The target is a DUF1840 domain-containing protein from Pseudomonadota.

Target sequence: MLVIFKSKAGGDIIMFEENAKQILDLLNKDTDKGIITAEQTADAIVKLENEIERRKMIEAQEKAERERIEKEEREKKEKEEEEEGKDPKDDRKKEVTRPEPPVSFSARTYPFMQLLKAANKKKKDIYWGVQT

Starting nanobody sequence: EVQLLESGGGEVQPGGSLRLSCAASGFTFSSYYMSWYRQAPGKQREWVSTILTDGKTYYAESVKGRFTISRDNAKNTLYLQMSSLRAEDTAVYYCATQKPDFFILHPDAMMYWGQGTLVTVKP

Predicted starting complex, target first:
Amino acid sequence: MLVIFKSKAGGDIIMFEENAKQILDLLNKDTDKGIITAEQTADAIVKLENEIERRKMIEAQEKAERERIEKEEREKKEKEEEEEGKDPKDDRKKEVTRPEPPVSFSARTYPFMQLLKAANKKKKDIYWGVQT
Amino acid sequence: EVQLLESGGGEVQPGGSLRLSCAASGFTFSSYYMSWYRQAPGKQREWVSTILTDGKTYYAESVKGRFTISRDNAKNTLYLQMSSLRAEDTAVYYCATQKPDFFILHPDAMMYWGQGTLVTVKP
Repeated sequence: MLVIFKSKAGGDIIMFEENAKQILDLLNKDTDKGIITAEQTADAIVKLENEIERRKMIEAQEKAERERIEKEEREKKEKEEEEEGKDPKDDRKKEVTRPEPPVSFSARTYPFMQLLKAANKKKKDIYWGVQT
Repeated sequence: EVQLLESGGGEVQPGGSLRLSCAASGFTFSSYYMSWYRQAPGKQREWVSTILTDGKTYYAESVKGRFTISRDNAKNTLYLQMSSLRAEDTAVYYCATQKPDFFILHPDAMMYWGQGTLVTVKP
């Protein structure tokens, strides 16, 4: 299911229903259909900014933990190879490719944040409904 | 090194059909959402259709029932079968790709773009 956000302030924003629910629950809005009036956009921006900051702190902790684990695994592998007589310095040039990090919440929601800001600036409403 | 190359555009009469292809290279095609966008002269680029990694498909209301998106992961190729074409379908058609993590089907969420193929539906 897709949720389509429309406004005279900008182009359509199209979200998968599960992703739209994350944002709309934060704003205390129903996912199936609804409105953010021009007057409500300032509060919606603040709420989304606060959630972005909250998630940024969590994402920073998760990134640090992944890097710590990867470092420990690399050091453990080097120690194991050293005990087997392998040269650990040769392995540094061929370090395991790091997994690609998750896309941040701010990046995932950026076009919607821009629509909110445009709607606030232009004093326009935002509407949405579900497309099947 | 990532490349998306569209083909199959051309001129067609109203009511006619075209099949667009997008050949992909330089990334793991099967792990990305694939989309078609189009841009008519003087207009903003608009979303046309998306196919997910599990094969689920979505369409803009203006093309629903007339266009069919498909993908062949073995050939790293995205397709758009267009039928019942209308003058308002005249545009440059772009294929694009994004990671599944993005919430939004929007040009700013696309990671890579093709150069486009022109579709002209004559009046």

All structures and outcomes described here are computed predictions, not measurements.

## Variant 1: K99R/F102W

Once K99R/F102W is introduced into CDR3, the nanobody is predicted to bind about as tightly as before. Its K99 forms a salt bridge with target E100; arginine gives this up for a hydrogen bond to the target's P101 backbone, while still touching E100. Tryptophan keeps the phenylalanine's contact with target V103 and also reaches R108. The exchange brings no clear gain, so the starting design remains the incumbent, the best design so far.

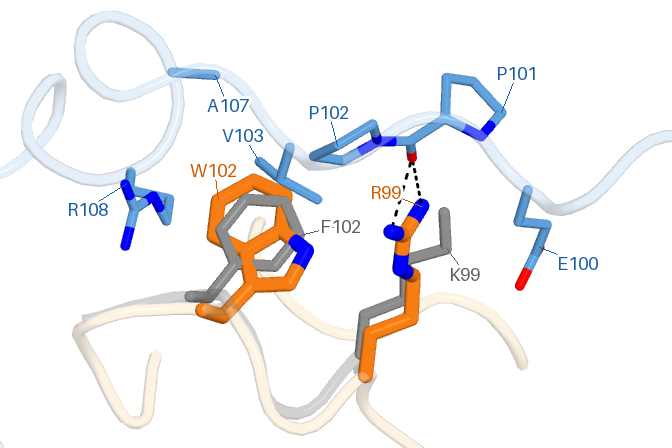
K99R/F102W beside target E100, P101, V103 and R108, with old side chains gray, new ones orange and target residues blue. Throughout, dashed lines are the polar contacts of just the one model drawn; the description keeps to bonds found in a majority of the models.

## Variant 2: Y32N/Y33A

The Y32N/Y33A variant, set against the incumbent, is a weaker predicted binder. In CDR1, Y32 only grazes target E100, whereas Y33 rests against target F16. Losing that aromatic contact is a plausible cause, but the changes come together and the variant yields no reliable pose.

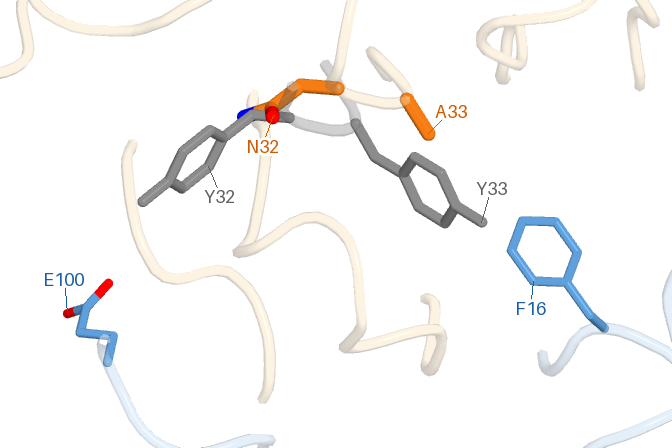
Y32N/Y33A with target F16 and E100.

## Variant 3: Y33K/L105Y

Incorporating Y33K/L105Y is predicted to reduce affinity sharply. L105 in CDR3 lies against target L2, I14 and F16 and forms a backbone hydrogen bond with I14. The new contacts are uncertain, but a charge replacing binder Y33 and a bulky ring replacing the leucine could each disturb this hydrophobic strand surface.

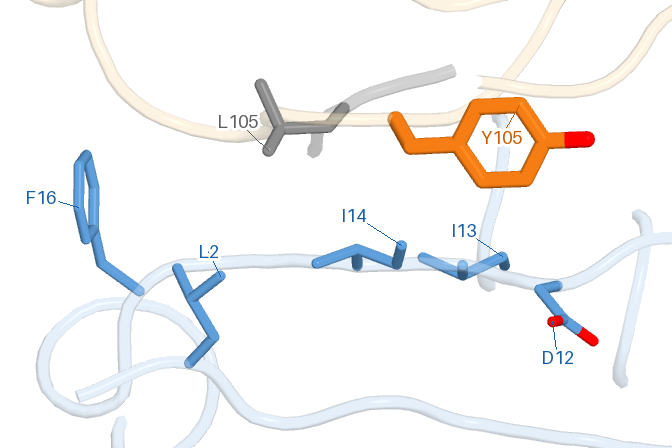
L105Y among target L2, I14 and F16.

## Variant 4: D101W

Owing to D101W, the modelled complex weakens. The CDR3 aspartate touches target V103 and hydrogen-bonds to its backbone. Tryptophan is much larger and lacks the carboxylate, so it may fit poorly here, although no dependable structure confirms this.

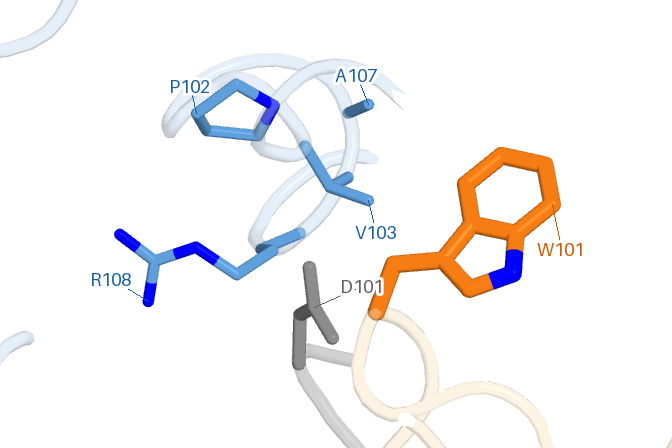
D101W near target P102, V103, A107 and R108.

## Variant 5: D101P/L105H

The D101P/L105H variant shows reduced predicted binding and cannot be placed with confidence. Proline constrains the loop and may forfeit the hydrogen bond to target V103, while histidine brings polarity to target L2, I14 and F16. Either could account for the loss.

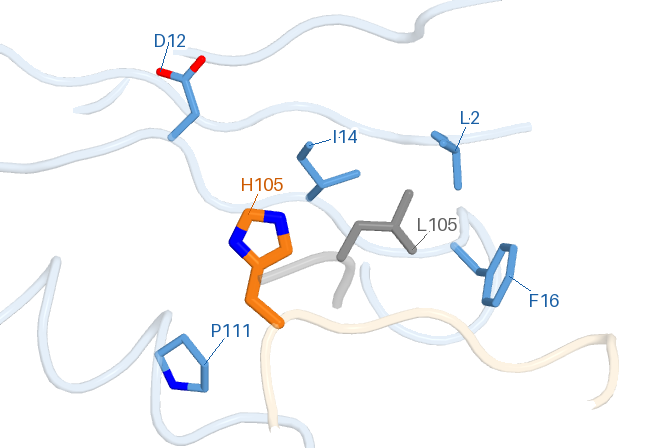
L105H beside target L2, I14 and F16.

## Variant 6: L105V

For the L105V variant, we expect weaker binding than the incumbent's. Valine is hydrophobic too, but shorter and branched closer to the backbone. Without a trustworthy pose, we can only infer that leucine's reach and shape matter for covering target L2, I14 and F16.

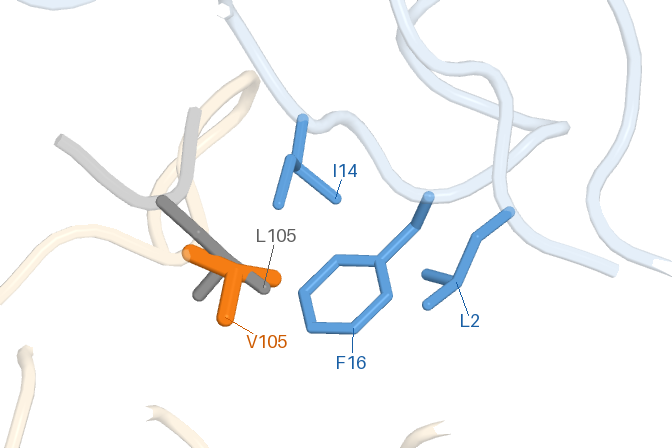
L105V with target L2, I14 and F16.

## Variant 7: L52W/Y58A

Once L52W/Y58A is introduced into CDR2, the nanobody becomes a weaker predicted binder. Both original residues touch target F16, and Y58 also meets target M1 and L2. Tryptophan may crowd the site or alanine may leave a gap; the uncertain model does not distinguish these possibilities.

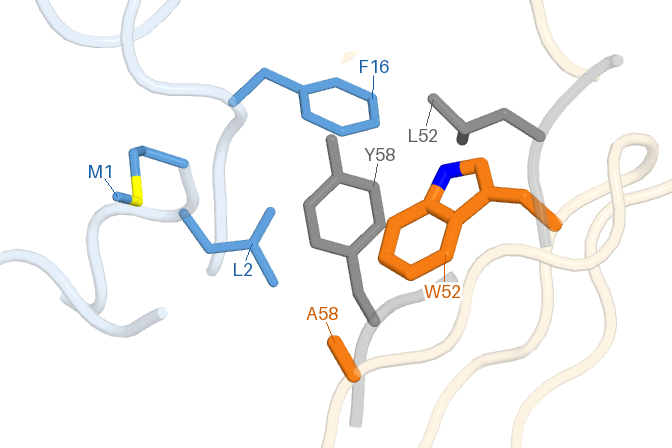
L52W/Y58A around target M1, L2 and F16.

## Variant 8: L105K

Set against the incumbent, still the starting design, the L105K variant is predicted to be a far weaker binder. No reliable pose emerges, but burying a charge against target L2, I14 and F16 would be costly. That would explain why lysine fares worse than valine, which at least remains nonpolar.

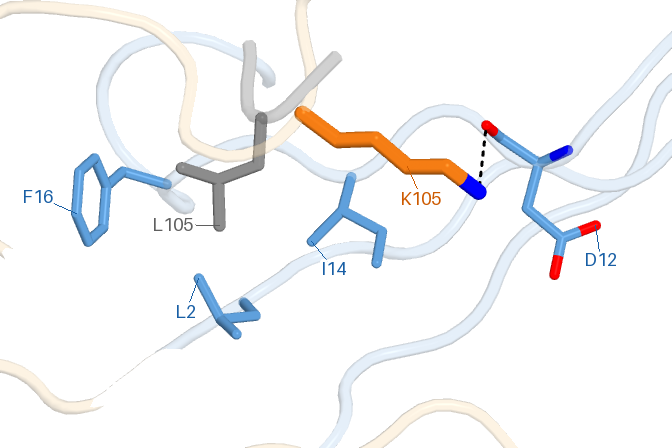
L105K near target L2, D12, I14 and F16.

## Variant 9: K99R/F102Y

Incorporating K99R/F102Y is predicted to boost affinity greatly, and this variant becomes the incumbent. Here R99 keeps the salt bridge to target E100 while adding a hydrogen bond to the P101 backbone and contact with V103. Binder Y102 extends from target V103 to the helical A107 and R108. Nearby, binder F103 gains packing and a backbone hydrogen bond with target F16 but leaves I23 and T109, and binder I104 leaves target I13.

Variant 1 differs only in having tryptophan at 102, so tyrosine is the better partner for R99, perhaps because it lets the loop settle against the target strand. The arginine's own share is not isolated.

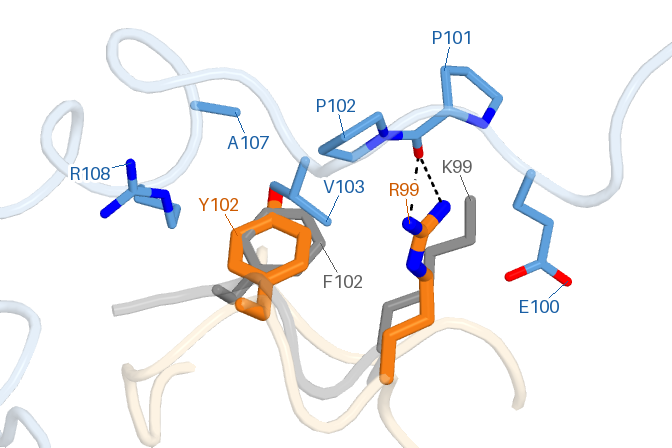
K99R/F102Y with target E100, P101, V103, A107 and R108.

## Variant 10: F103L

Owing to F103L, the modelled complex strengthens, and the change is carried forward. Like the phenylalanine, this CDR3 leucine touches target F16 and N19 and forms the backbone hydrogen bond with F16. It also contacts target E18 and R108, suggesting that a smaller aliphatic side chain fits better between strand and helices.

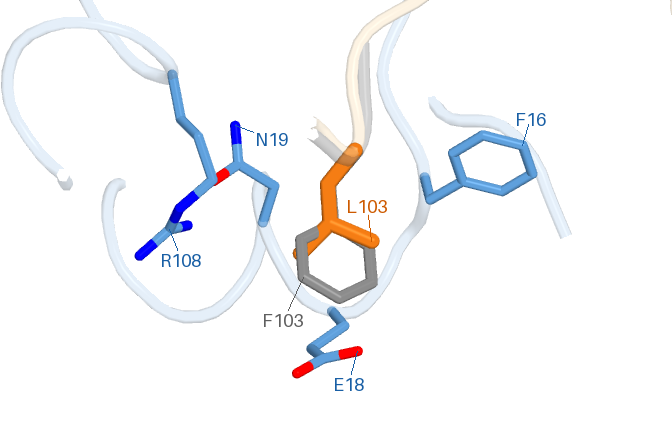
F103L among target F16, E18, N19 and R108.

## Variant 11: Y102M/D108N

The Y102M/D108N variant shows essentially unchanged predicted binding, so the incumbent stays. Methionine retains target V103 and A107 but loses R108. Farther along CDR3, the binder's D108 only brushes target Y110 and P111, and asparagine makes no lasting contact. A ring at 102 may be dispensable, unless the two changes offset each other.

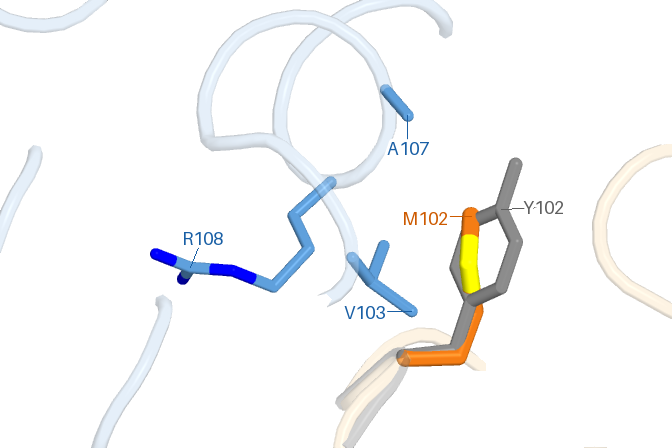
Y102M beside target V103, A107 and R108.

## Variant 12: Y59L/D108I

For the Y59L/D108I variant, we expect stronger binding than the incumbent's, and both changes are kept. CDR2 position 59 makes a backbone hydrogen bond to target Q131 with either side chain. Isoleucine settles against target Y110, which aspartate scarcely reaches, and binder Y58 gains contact with target M1. Nonpolar packing on the Y110 ring is a reasonable explanation, though neither change is tested alone.

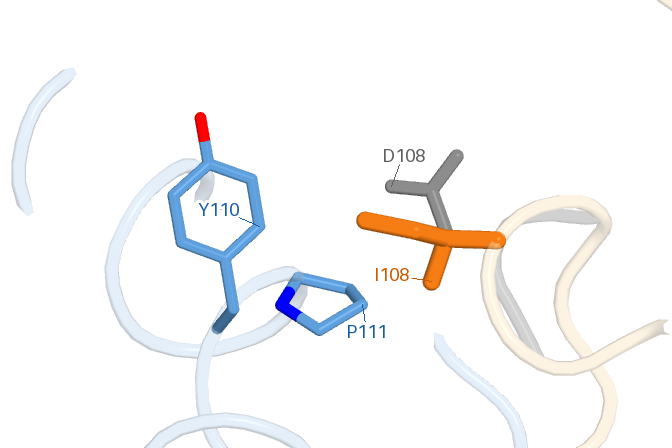
D108I with target Y110 and P111.

## Variant 13: R99V

Once R99V is introduced, the nanobody is predicted to bind far more weakly, and in a different pose. The salt bridge to target E100 and the hydrogen bond to P101 disappear, leaving a glancing contact with V103. A long, positively charged side chain appears to anchor CDR3 to this target loop.

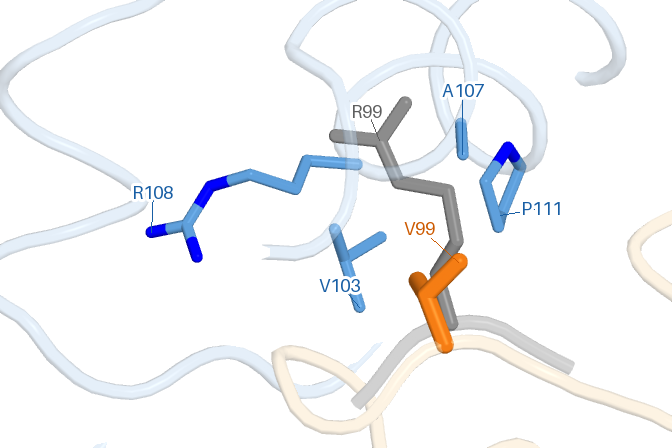
R99V, with the old binder laid onto the new pose, near target V103, A107, R108 and P111.

## Variant 14: Y58T/D101E

The Y58T/D101E variant, set against the incumbent, is a much weaker predicted binder. Y58 hydrogen-bonds to the target's M1 backbone and touches M1, L2, F16 and T132; threonine retains only L2. Glutamate still touches target V103, but the adjacent binder Y102 loses target R108. A new hydrogen bond from binder Y32 to target E100 and contact between binder I108 and target P111 do not compensate. Either change could be responsible.

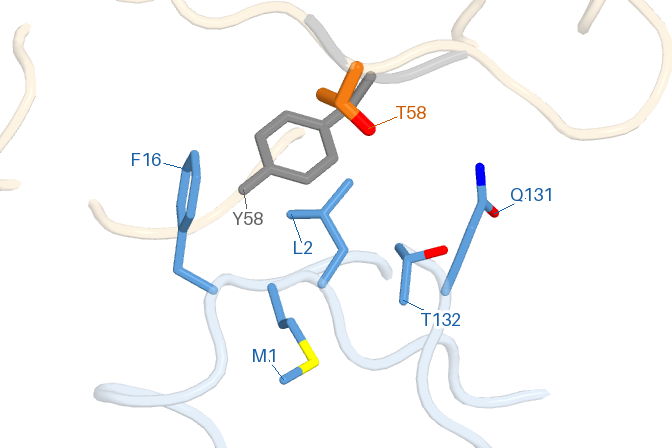
Y58T beside target M1, L2, F16 and T132.

## Variant 15: I104T

Incorporating I104T is expected to reduce affinity. The CDR3 isoleucine nestles against target M15 and P111, whereas threonine hydrogen-bonds to target N19 and the R108 backbone. These bonds compete with water and probably do not repay the lost hydrophobic packing.

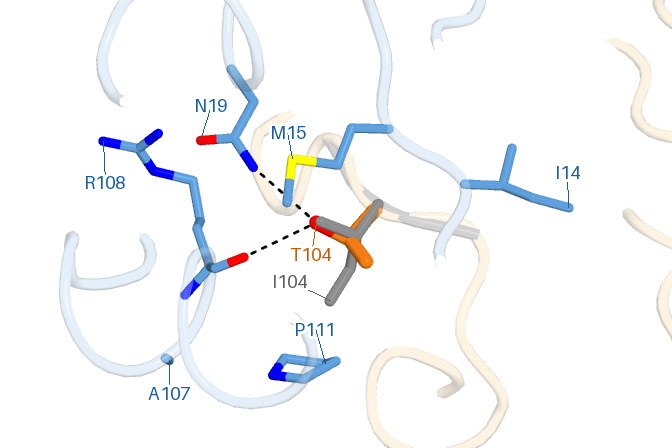
I104T among target M15, N19, R108 and P111.

## Variant 16: Y58N

With Y58N, the modelled complex stays about as strong as before, and the incumbent is retained. Of the tyrosine's contacts, asparagine keeps only target L2, while framework K64 gains a hydrogen bond to the target's T132 backbone. Threonine loses the same contacts in variant 14, which casts suspicion on D101E there, although threonine and asparagine need not behave alike.

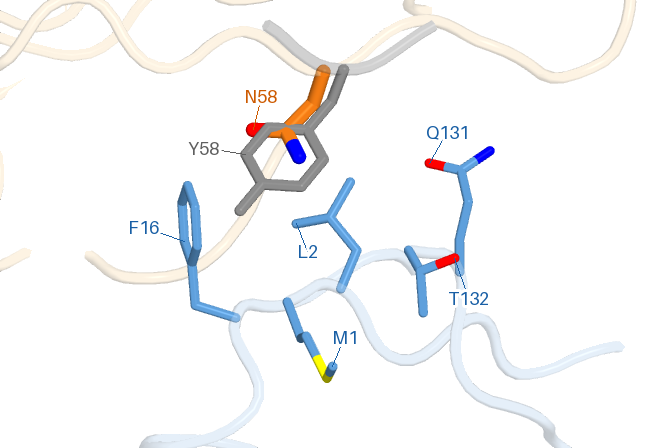
Y58N with target M1, L2, F16 and T132.

## What the target wants

The best design overall is variant 12, which carries Y59L/K99R/F102Y/F103L/D108I. Its interface is confidently modelled, and it is predicted to bind far better than the start.

Final sequence: EVQLLESGGGEVQPGGSLRLSCAASGFTFSSYYMSWYRQAPGKQREWVSTILTDGKTYLAESVKGRFTISRDNAKNTLYLQMSSLRAEDTAVYYCATQRPDYLILHPIAMMYWGQGTLVTVKP

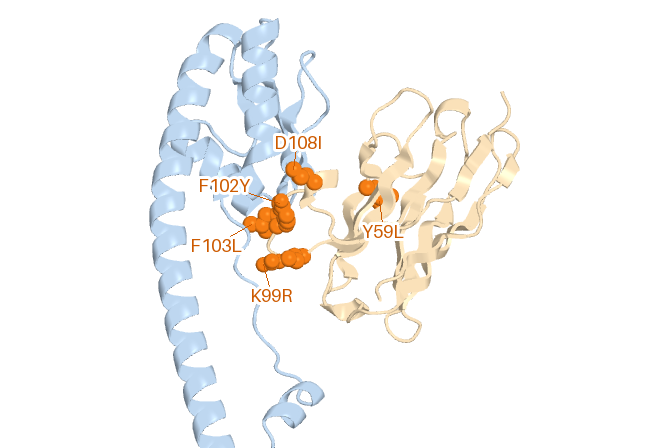
The final complex, with the target pale blue, the binder pale orange and side chains that differ from the start as orange spheres.

The predictions favor a CDR3 that pairs its backbone with target I14 and F16 and presents aliphatic side chains: leucine at 103, isoleucine at 104 and leucine at 105. Binder Y33, W47, L52 and Y58 complete the cover over target L2, I14 and F16, although position 58 tolerates asparagine.

Around this core, they favor arginine at binder 99 facing target E100, aspartate retained at binder 101, and tyrosine, or possibly methionine, at binder 102 against target V103 and A107. Isoleucine at binder 108, facing target Y110, is favored together with leucine at 59.

They argue against charge or a shorter side chain at binder 105, a small polar residue at 104, tryptophan at 101 and valine at 99. Replacing binder Y33 or L52 also looks risky, though that evidence comes only from paired changes.